Antibody Fv variants against a Prochlorococcus TIR domain

The target, a TIR domain from Prochlorococcus: MDKDSRKLTEEAWLICPNWTEVRRFTKNRNNKDKFFEYMFVDSGIVVGSNGESPPFMKTRKEIKIEDARKEYQQLITSGWQVTEPKW

The starting Fv, heavy and light variable domains: VH: EVQLVQSGAEVKKPGESLKISCKGSGYTSTNYYIGWVRQMPGKGLEWMGDIDPDKSYTYYSEKFKVQVTISADKSISTAYLQWSSLKASDTAMYYCARRIYFGIPAFDYWGQGTLVTVSS VL: DIVMTQTPLSLSVTPGQPASISCRSSQSLLENGGKTLLHWYLQKPGQSPQLLIYEVSNRFEGVPDRFSGSGSGTDFTLKISRVEAEDVGVYYCMQTLQTPLTFGQGTKVEIK

Structure prediction before any mutation:
Amino acid sequence: MDKDSRKLTEEAWLICPNWTEVRRFTKNRNNKDKFFEYMFVDSGIVVGSNGESPPFMKTRKEIKIEDARKEYQQLITSGWQVTEPKW
Amino acid sequence: EVQLVQSGAEVKKPGESLKISCKGSGYTSTNYYIGWVRQMPGKGLEWMGDIDPDKSYTYYSEKFKVQVTISADKSISTAYLQWSSLKASDTAMYYCARRIYFGIPAFDYWGQGTLVTVSS
Amino acid sequence: DIVMTQTPLSLSVTPGQPASISCRSSQSLLENGGKTLLHWYLQKPGQSPQLLIYEVSNRFEGVPDRFSGSGSGTDFTLKISRVEAEDVGVYYCMQTLQTPLTFGQGTKVEIK
């Protein structure tokens, strides 16, 4: 459980248990803050059946990588599952 | 300067086909949606659908899914709205609009509109 | 579908006076990440819609600070502190929480 959050350095996708929402975590390589690393956390709507269609992406937030790892872990604990784009 | 330039006004008869276009410029072509919005004469705005040109995938409003085809040609930054058989009830103004999923979760820039008139 | 209901549908304002437009959604527009996906547009006569306010209260680039948005959950308000001639047109609220994306029916603002 906690191993996946520690490997969160580039890109990861989570899907909620009822398959209605996805979360995408990506590193913000263009942030100029030399003391902190940041990640984008994107939310999208699952469309179509079985998660095989591209999600309809809605929102993005930028947070420190430590906070992104915490959110990632909280989602896993809440039953969200690791997935990967099939689109 | 972000710009969406639509094809010109159309006057058609019922049963004819039509394809109108929306060409984007002034921004990077990745990670955005192009939406189509209908405005019937004297009426409000209706979302018809969004296309993701990078994935060649279209998110339709169920109301419009069988009435129109939304497509794109990424190589020329152009989205299309197409009817195979127009009806008089298709008379409306049609707008395209951009939404970037990395930024503001709303249509931020709009085309000038294409007036489609369908009459016998 | 999320229904967006605007009141009033028409508003006649003396120049320099304030205006207030209400938008109500049939369900909460709060998404899981904490953002509320309610936006406001202005369509001036003969023009395309233009974005004014996104995520309830954020002014889009170039939008004068006489425009402000507020609200939460299902109830939202657009305020114009002093209406100018260039503010004439139809104002729409819009939600982007769920497909289909939906607009309010519009509020026509005129100068009297």

Every complex here is a computed model, and every binding outcome is a prediction drawn from such models, not a measurement. Residues are numbered sequentially along each chain, not by an antibody scheme. Binder residues are marked heavy or light.

The site centers on a target strand running from Phe56 to Lys61 and the loop before it, Ser53 to Pro55. Side chains from both antibody chains surround target Phe56. Heavy CDR2 covers the loop, while heavy CDR3 and light CDR1 face a more polar stretch that includes target Glu21, Arg24, Thr59 and Arg60. Each variant is made from and ranked against the working design, the best so far, which at first is the starting Fv.

Design 1. Heavy Phe102 to Lys replaces a CDR3 ring that rests against target Arg60. The variant underperforms in silico and is set aside. Its model settles on no reliable binding arrangement, so the new contacts are unknown. In this sequence background, the ring's contact with the arginine may help seat the loop.

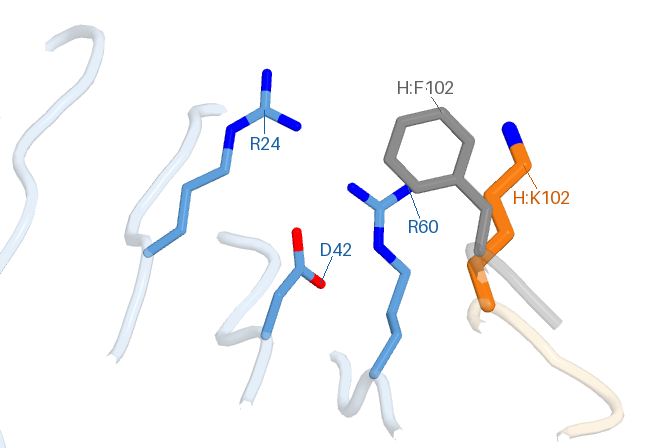
Heavy Phe102 to Lys, overlaid on the working design's pose near target Arg24, Asp42 and Arg60, with the old side chain gray, the new one orange and target residues blue. Only one of the repeated predictions is pictured each time, with dashes for its possible hydrogen bonds; some don't hold up in repeat predictions, and the text doesn't count them.

Design 2. Light Glu31 to Thr removes a CDR1 negative charge lying close to the like charge of target Glu21. Predicted affinity decreases sharply, and the glutamate stays. The variant cannot be placed on the target with confidence. The length or charge of glutamate probably contributes more than the apparent repulsion costs.

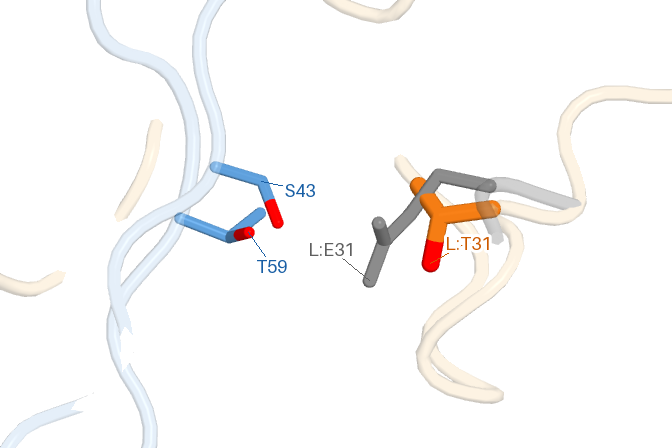
Light Glu31 to Thr, overlaid on the working design's pose beside target Ser43 and Thr59.

Design 3. Light Thr99 to Tyr puts an aromatic ring at a CDR3 position touching target Phe56. The substitution is predicted to be very harmful and is dropped. No dependable complex emerges, perhaps because tyrosine is too large for the crowded space around the phenylalanine.

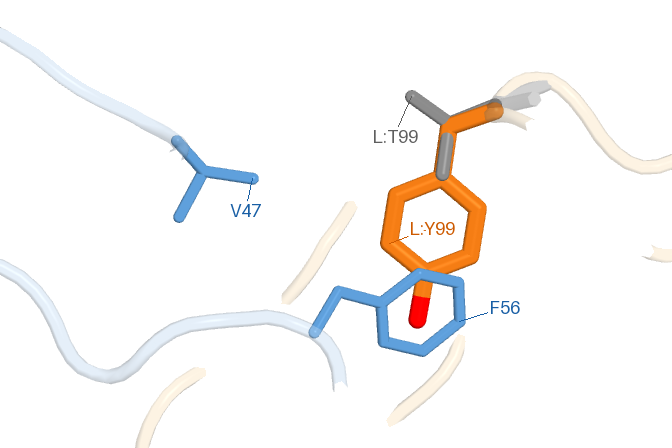
Light Thr99 to Tyr, superimposed on the working design's pose with target Val47 and Phe56.

Design 4. Heavy Asp50 to Phe exchanges a short CDR2 acid, also in contact with target Phe56, for a hydrophobic ring. This is a far poorer predicted binder, so the aspartate remains. The binding geometry is uncertain. Although aromatic rings often pair well, there may be no room for one here.

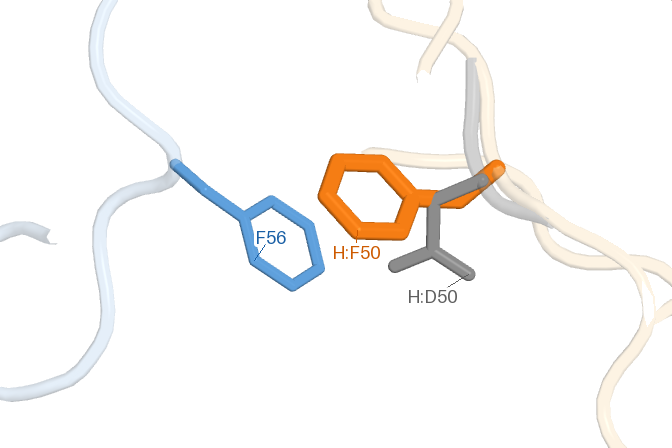
Heavy Asp50 to Phe, laid onto the working design's pose next to target Phe56.

Design 5. Light Asn32 to Ser shortens a CDR1 residue that lies against target Glu21 and hydrogen bonds to it. The change is predicted to be tolerated, with no clear gain, and is not carried forward. Serine hydrogen bonds to target Glu21 and Arg23, suggesting that a small hydroxyl can stand in for the amide.

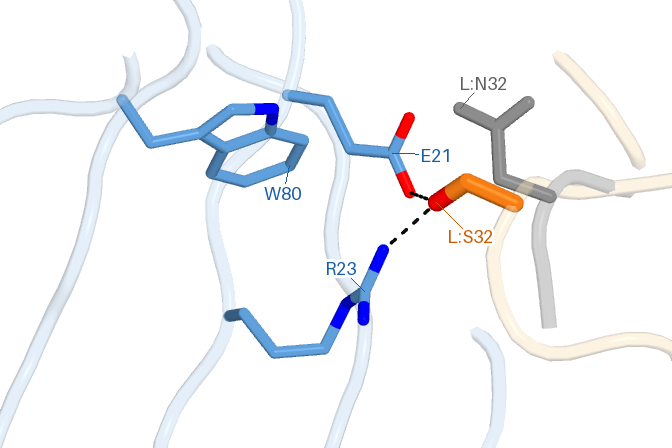
Light Asn32 to Ser with target Glu21, Arg23 and Trp80.

Design 6. Heavy Pro105 to Ala replaces a CDR3 proline that sits against target Thr59. Predicted affinity is about unchanged, and the working design keeps proline. Alanine touches target Lys58 instead, and light Glu31 gains a hydrogen bond to target Thr59. The rigidity of proline appears dispensable when its replacement is small.

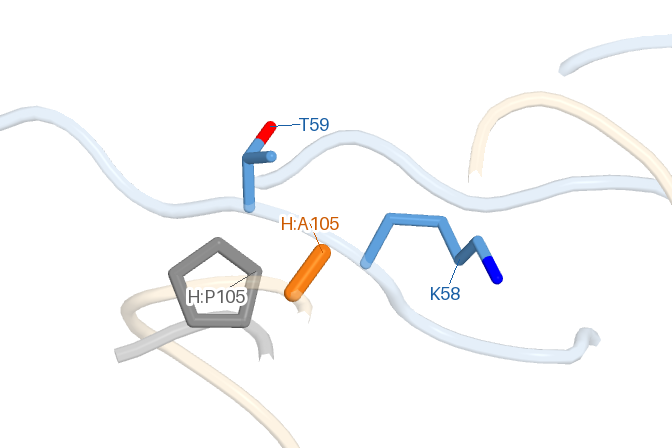
Heavy Pro105 to Ala with target Lys58 and Thr59.

Design 7. Heavy Pro105 to Phe brings a much larger side chain to the same contact with target Thr59. The result is a poorer predicted binder and is not kept. Its placement on the target is unreliable, but the comparison with alanine suggests a size limit.

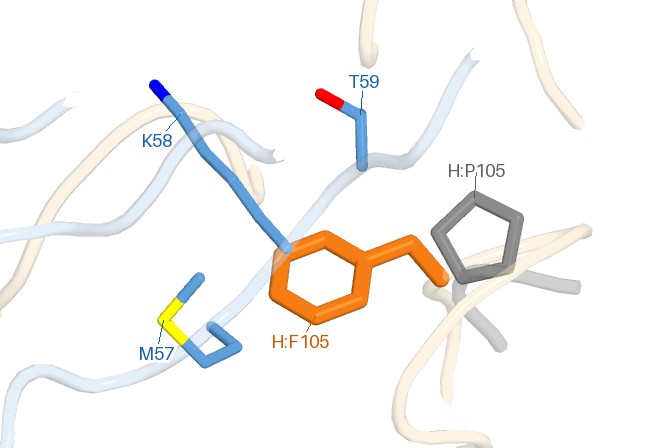
Heavy Pro105 to Phe with target Met57, Lys58 and Thr59.

Design 8. Heavy Arg99 to Ile alters a CDR3 residue that lies along target Phe56 and hydrogen bonds to the backbone of target Met57. The design underperforms badly in silico, leaving arginine in place. No trustworthy complex is available to inspect. Isoleucine has neither the reach nor the side-chain donors of arginine, which likely accounts for the loss.

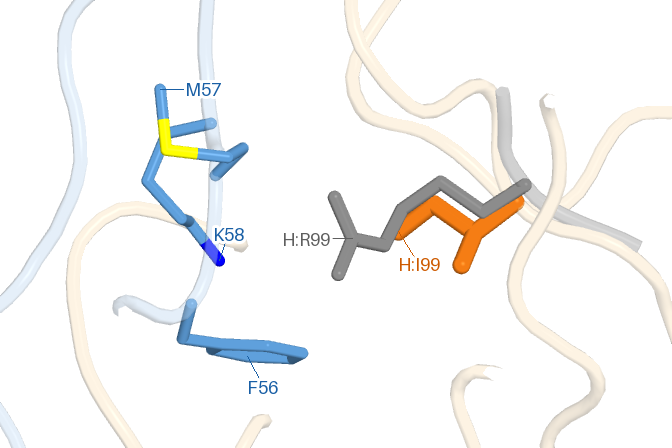
Heavy Arg99 to Ile, overlaid on the working design's pose with target Phe56, Met57 and Lys58.

Design 9. Light Thr99 to Ile changes the CDR3 threonine touching target Phe56 to a nonpolar residue with similar branching. Predicted affinity increases greatly, and this becomes the working design. Isoleucine contacts the same phenylalanine, so the gain may lie in the quality of the fit. Trading a hydroxyl for an ethyl group plausibly buries more hydrophobic surface without the bulk of tyrosine.

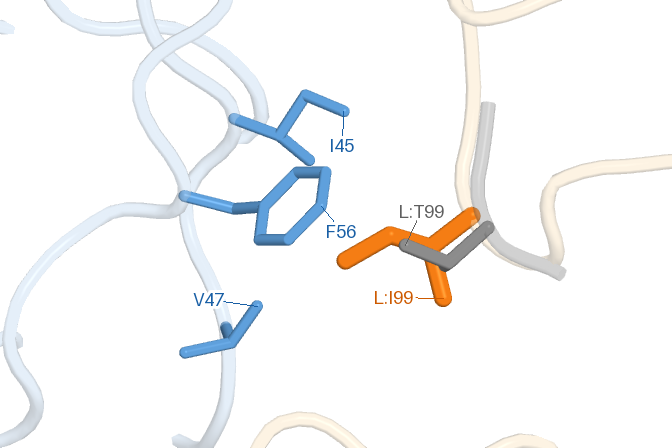
Light Thr99 to Ile with target Ile45, Val47 and Phe56.

Design 10. Heavy Tyr33 to Lys replaces a CDR1 residue that covers target Phe56 and Met57 and hydrogen bonds to the latter's backbone. It is predicted to be severely damaging and is discarded. Lysine keeps the backbone bond and the Phe56 contact but no longer packs against Met57. Elsewhere, heavy Lys55 leaves target Pro54 and Trp87, and heavy Tyr57 loses its bond to target Ser53. Heavy Phe102 picks up target Asp42 and Met57, and the backbone of light Leu97 bonds to target Lys58, apparently without compensating. The ring seems to matter beyond its hydrogen bond.

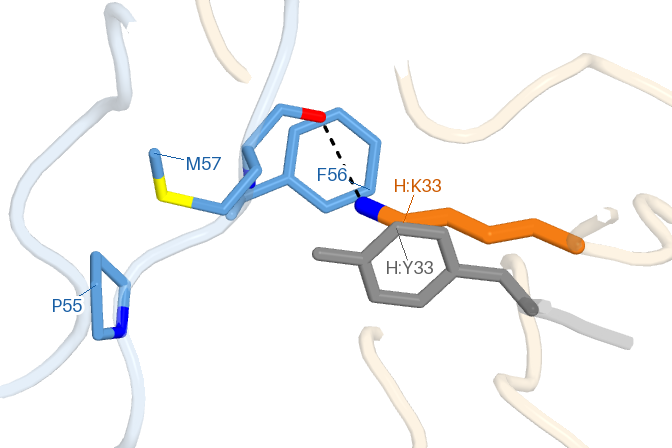
Heavy Tyr33 to Lys with target Pro55, Phe56 and Met57.

Design 11. Heavy Tyr59 to Leu changes a CDR2 residue that contacts target Val47, Pro54, Pro55 and Phe56 and hydrogen bonds to the backbone of those prolines. The variant is a much poorer predicted binder, and tyrosine is retained. The model leaves its position unresolved. Leucine is hydrophobic, but it lacks the hydroxyl and probably cannot span the same surface.

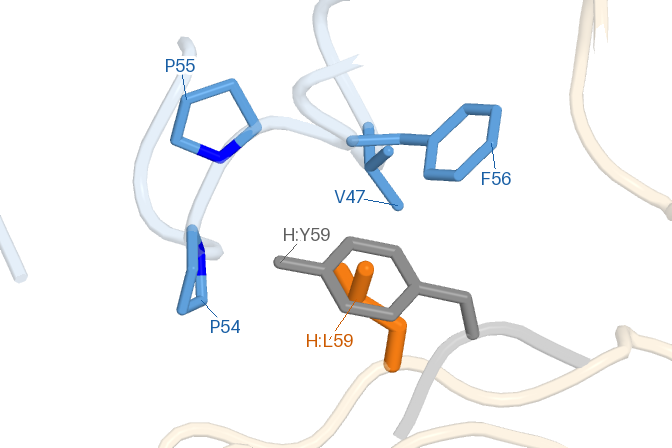
Heavy Tyr59 to Leu with target Val47, Pro54, Pro55 and Phe56.

Design 12. Heavy Tyr57 to Arg replaces a CDR2 residue that rests on target Val47, Ser53 and Pro54 and hydrogen bonds to the serine. A large decrease in predicted affinity rules it out. Of those contacts, arginine keeps only Pro54. Heavy Lys55 loses target Pro54 and Trp87, and light Lys35 loses its bond to the target Arg60 backbone, while heavy Phe102 gains target Asp42 and Met57. A flat ring likely holds this proline-rich loop better than a flexible, charged chain does.

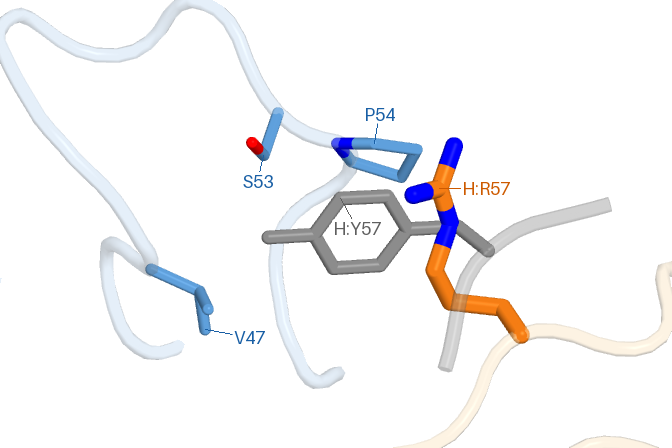
Heavy Tyr57 to Arg with target Val47, Ser53 and Pro54.

Design 13. Light Glu31 to His replaces an acid that, in the current working design, hydrogen bonds to target Thr59. The substitution is predicted to be highly damaging and is not adopted. Histidine touches target Ser43 and bonds to target Lys58, and heavy Tyr101 gains a bond to target Arg24. These contacts seem a poor exchange for the carboxylate and its bond to the threonine.

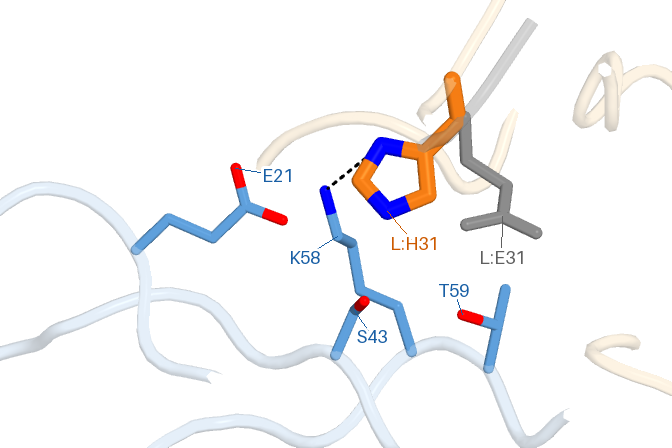
Light Glu31 to His with target Glu21, Ser43, Lys58 and Thr59.

Design 14. Heavy Tyr33 to Pro returns to the residue that lies over target Phe56 and Met57 and bonds to the strand's backbone. It underperforms by a wide margin in silico, so the working design stands. No convincing bound arrangement is found. Like lysine, proline lacks the aromatic surface, and it may also distort CDR1.

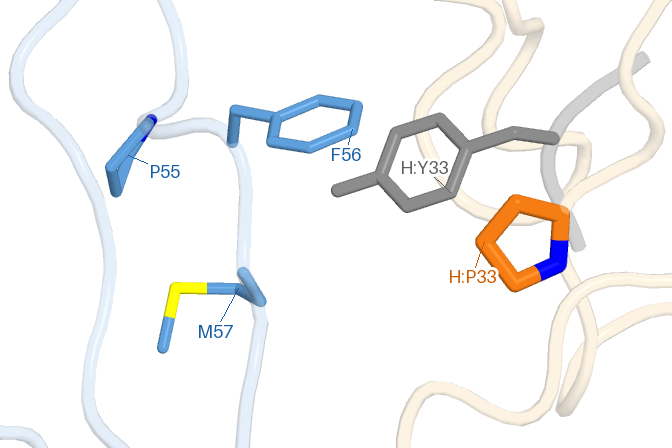
Heavy Tyr33 to Pro with target Pro55, Phe56 and Met57.

Design 15. Light Glu31 to Ala trims the side chain that bonds to target Thr59 down to a methyl group. Predicted affinity decreases steeply, and glutamate is kept. Alanine makes no persistent contact with the target. Together with threonine and histidine, this points to a need for the reach and charge of glutamate.

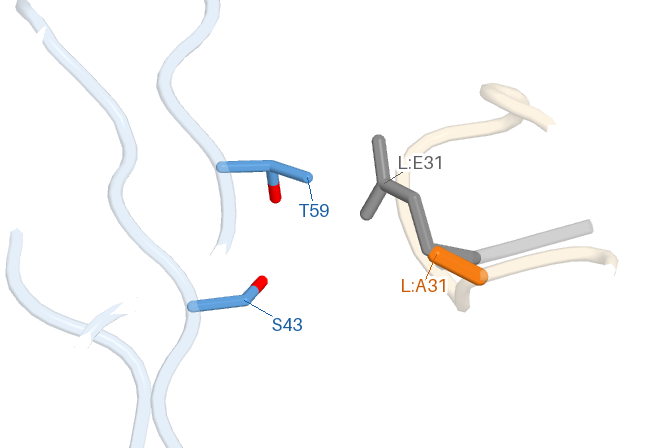
Light Glu31 to Ala with target Ser43 and Thr59.

Design 16. Heavy Phe102 to Lys again replaces the ring against target Arg60, now with light Ile99 present. It outperforms the working design in silico and takes its place. Lysine still lies against target Arg60, close to the positive charges of that residue and target Arg24. Neighboring heavy Tyr101 gains a hydrogen bond to target Arg24 and a contact with target Asp42, which may outweigh the repulsion. The contacts do not explain the reversal from design 1, though light Ile99, the only difference in background, might anchor the complex enough for the loop to adjust.

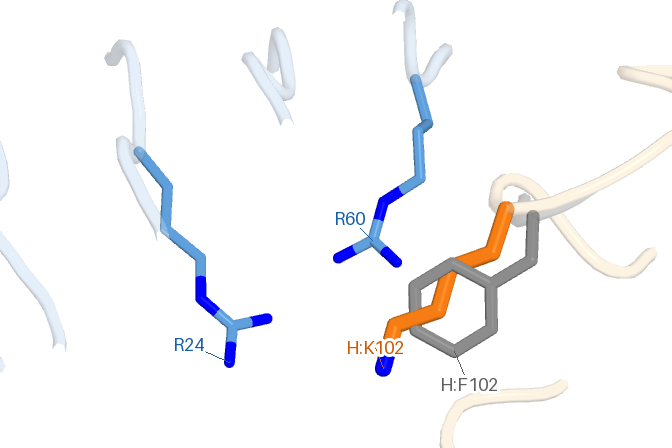
Heavy Phe102 to Lys with target Arg24 and Arg60.

Design 17. Heavy Asp50 to Tyr introduces a hydroxyl-bearing ring where aspartate touches target Phe56. The change is predicted to be very harmful and is left out. The model gives no reliable placement. As with phenylalanine, crowding is a plausible cause, though loss of the negative charge could also contribute.

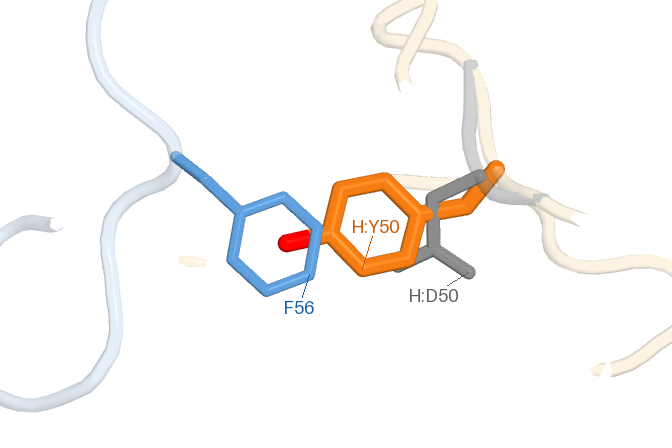
Heavy Asp50 to Tyr, superimposed on the working design's pose beside target Phe56.

The best of the series is design 16, which carries light Thr99 to Ile and heavy Phe102 to Lys. It is a far better predicted binder than the starting Fv, and its interface is modeled with moderate confidence.

Its sequence: VH: EVQLVQSGAEVKKPGESLKISCKGSGYTSTNYYIGWVRQMPGKGLEWMGDIDPDKSYTYYSEKFKVQVTISADKSISTAYLQWSSLKASDTAMYYCARRIYKGIPAFDYWGQGTLVTVSS VL: DIVMTQTPLSLSVTPGQPASISCRSSQSLLENGGKTLLHWYLQKPGQSPQLLIYEVSNRFEGVPDRFSGSGSGTDFTLKISRVEAEDVGVYYCMQTLQIPLTFGQGTKVEIK

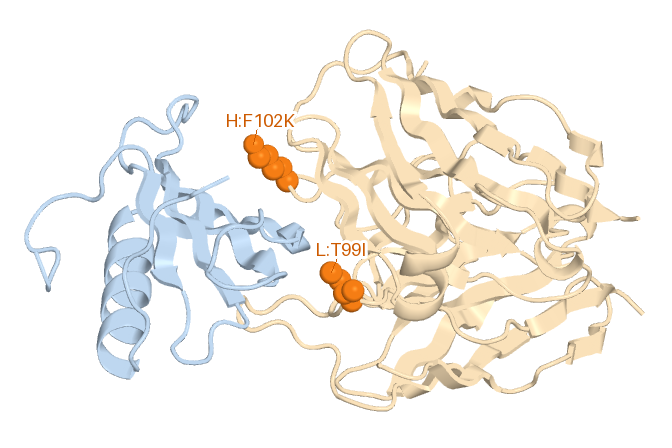
The whole final complex, with the target pale blue, the binder pale orange, and the substituted side chains light Ile99 and heavy Lys102 as orange spheres.

Against this target, the predictions favor a closely fitted enclosure of Phe56. Light position 99 does best with a medium-sized, branched hydrophobic residue, isoleucine, which also reaches target Ile45 in the final model. Heavy position 50 prefers the short aspartate to an aromatic ring. Heavy Tyr33, Tyr57, Tyr59 and Arg99 appear to carry much of the interface, each combining a packing surface with hydrogen bonding to the target strand or the loop before it.

On the polar side, the predictions favor glutamate at light 31, which ends up bonded to target Ser43 and Thr59. Light 32 accepts asparagine or serine, and heavy 105 accepts proline or alanine. Lysine at heavy 102 is favored only alongside light Ile99. The predictions argue against large rings at light 99, heavy 50 and heavy 105, against giving up side chains that both pack and hydrogen bond around target Phe56, and against removing a charge merely because a like charge lies nearby.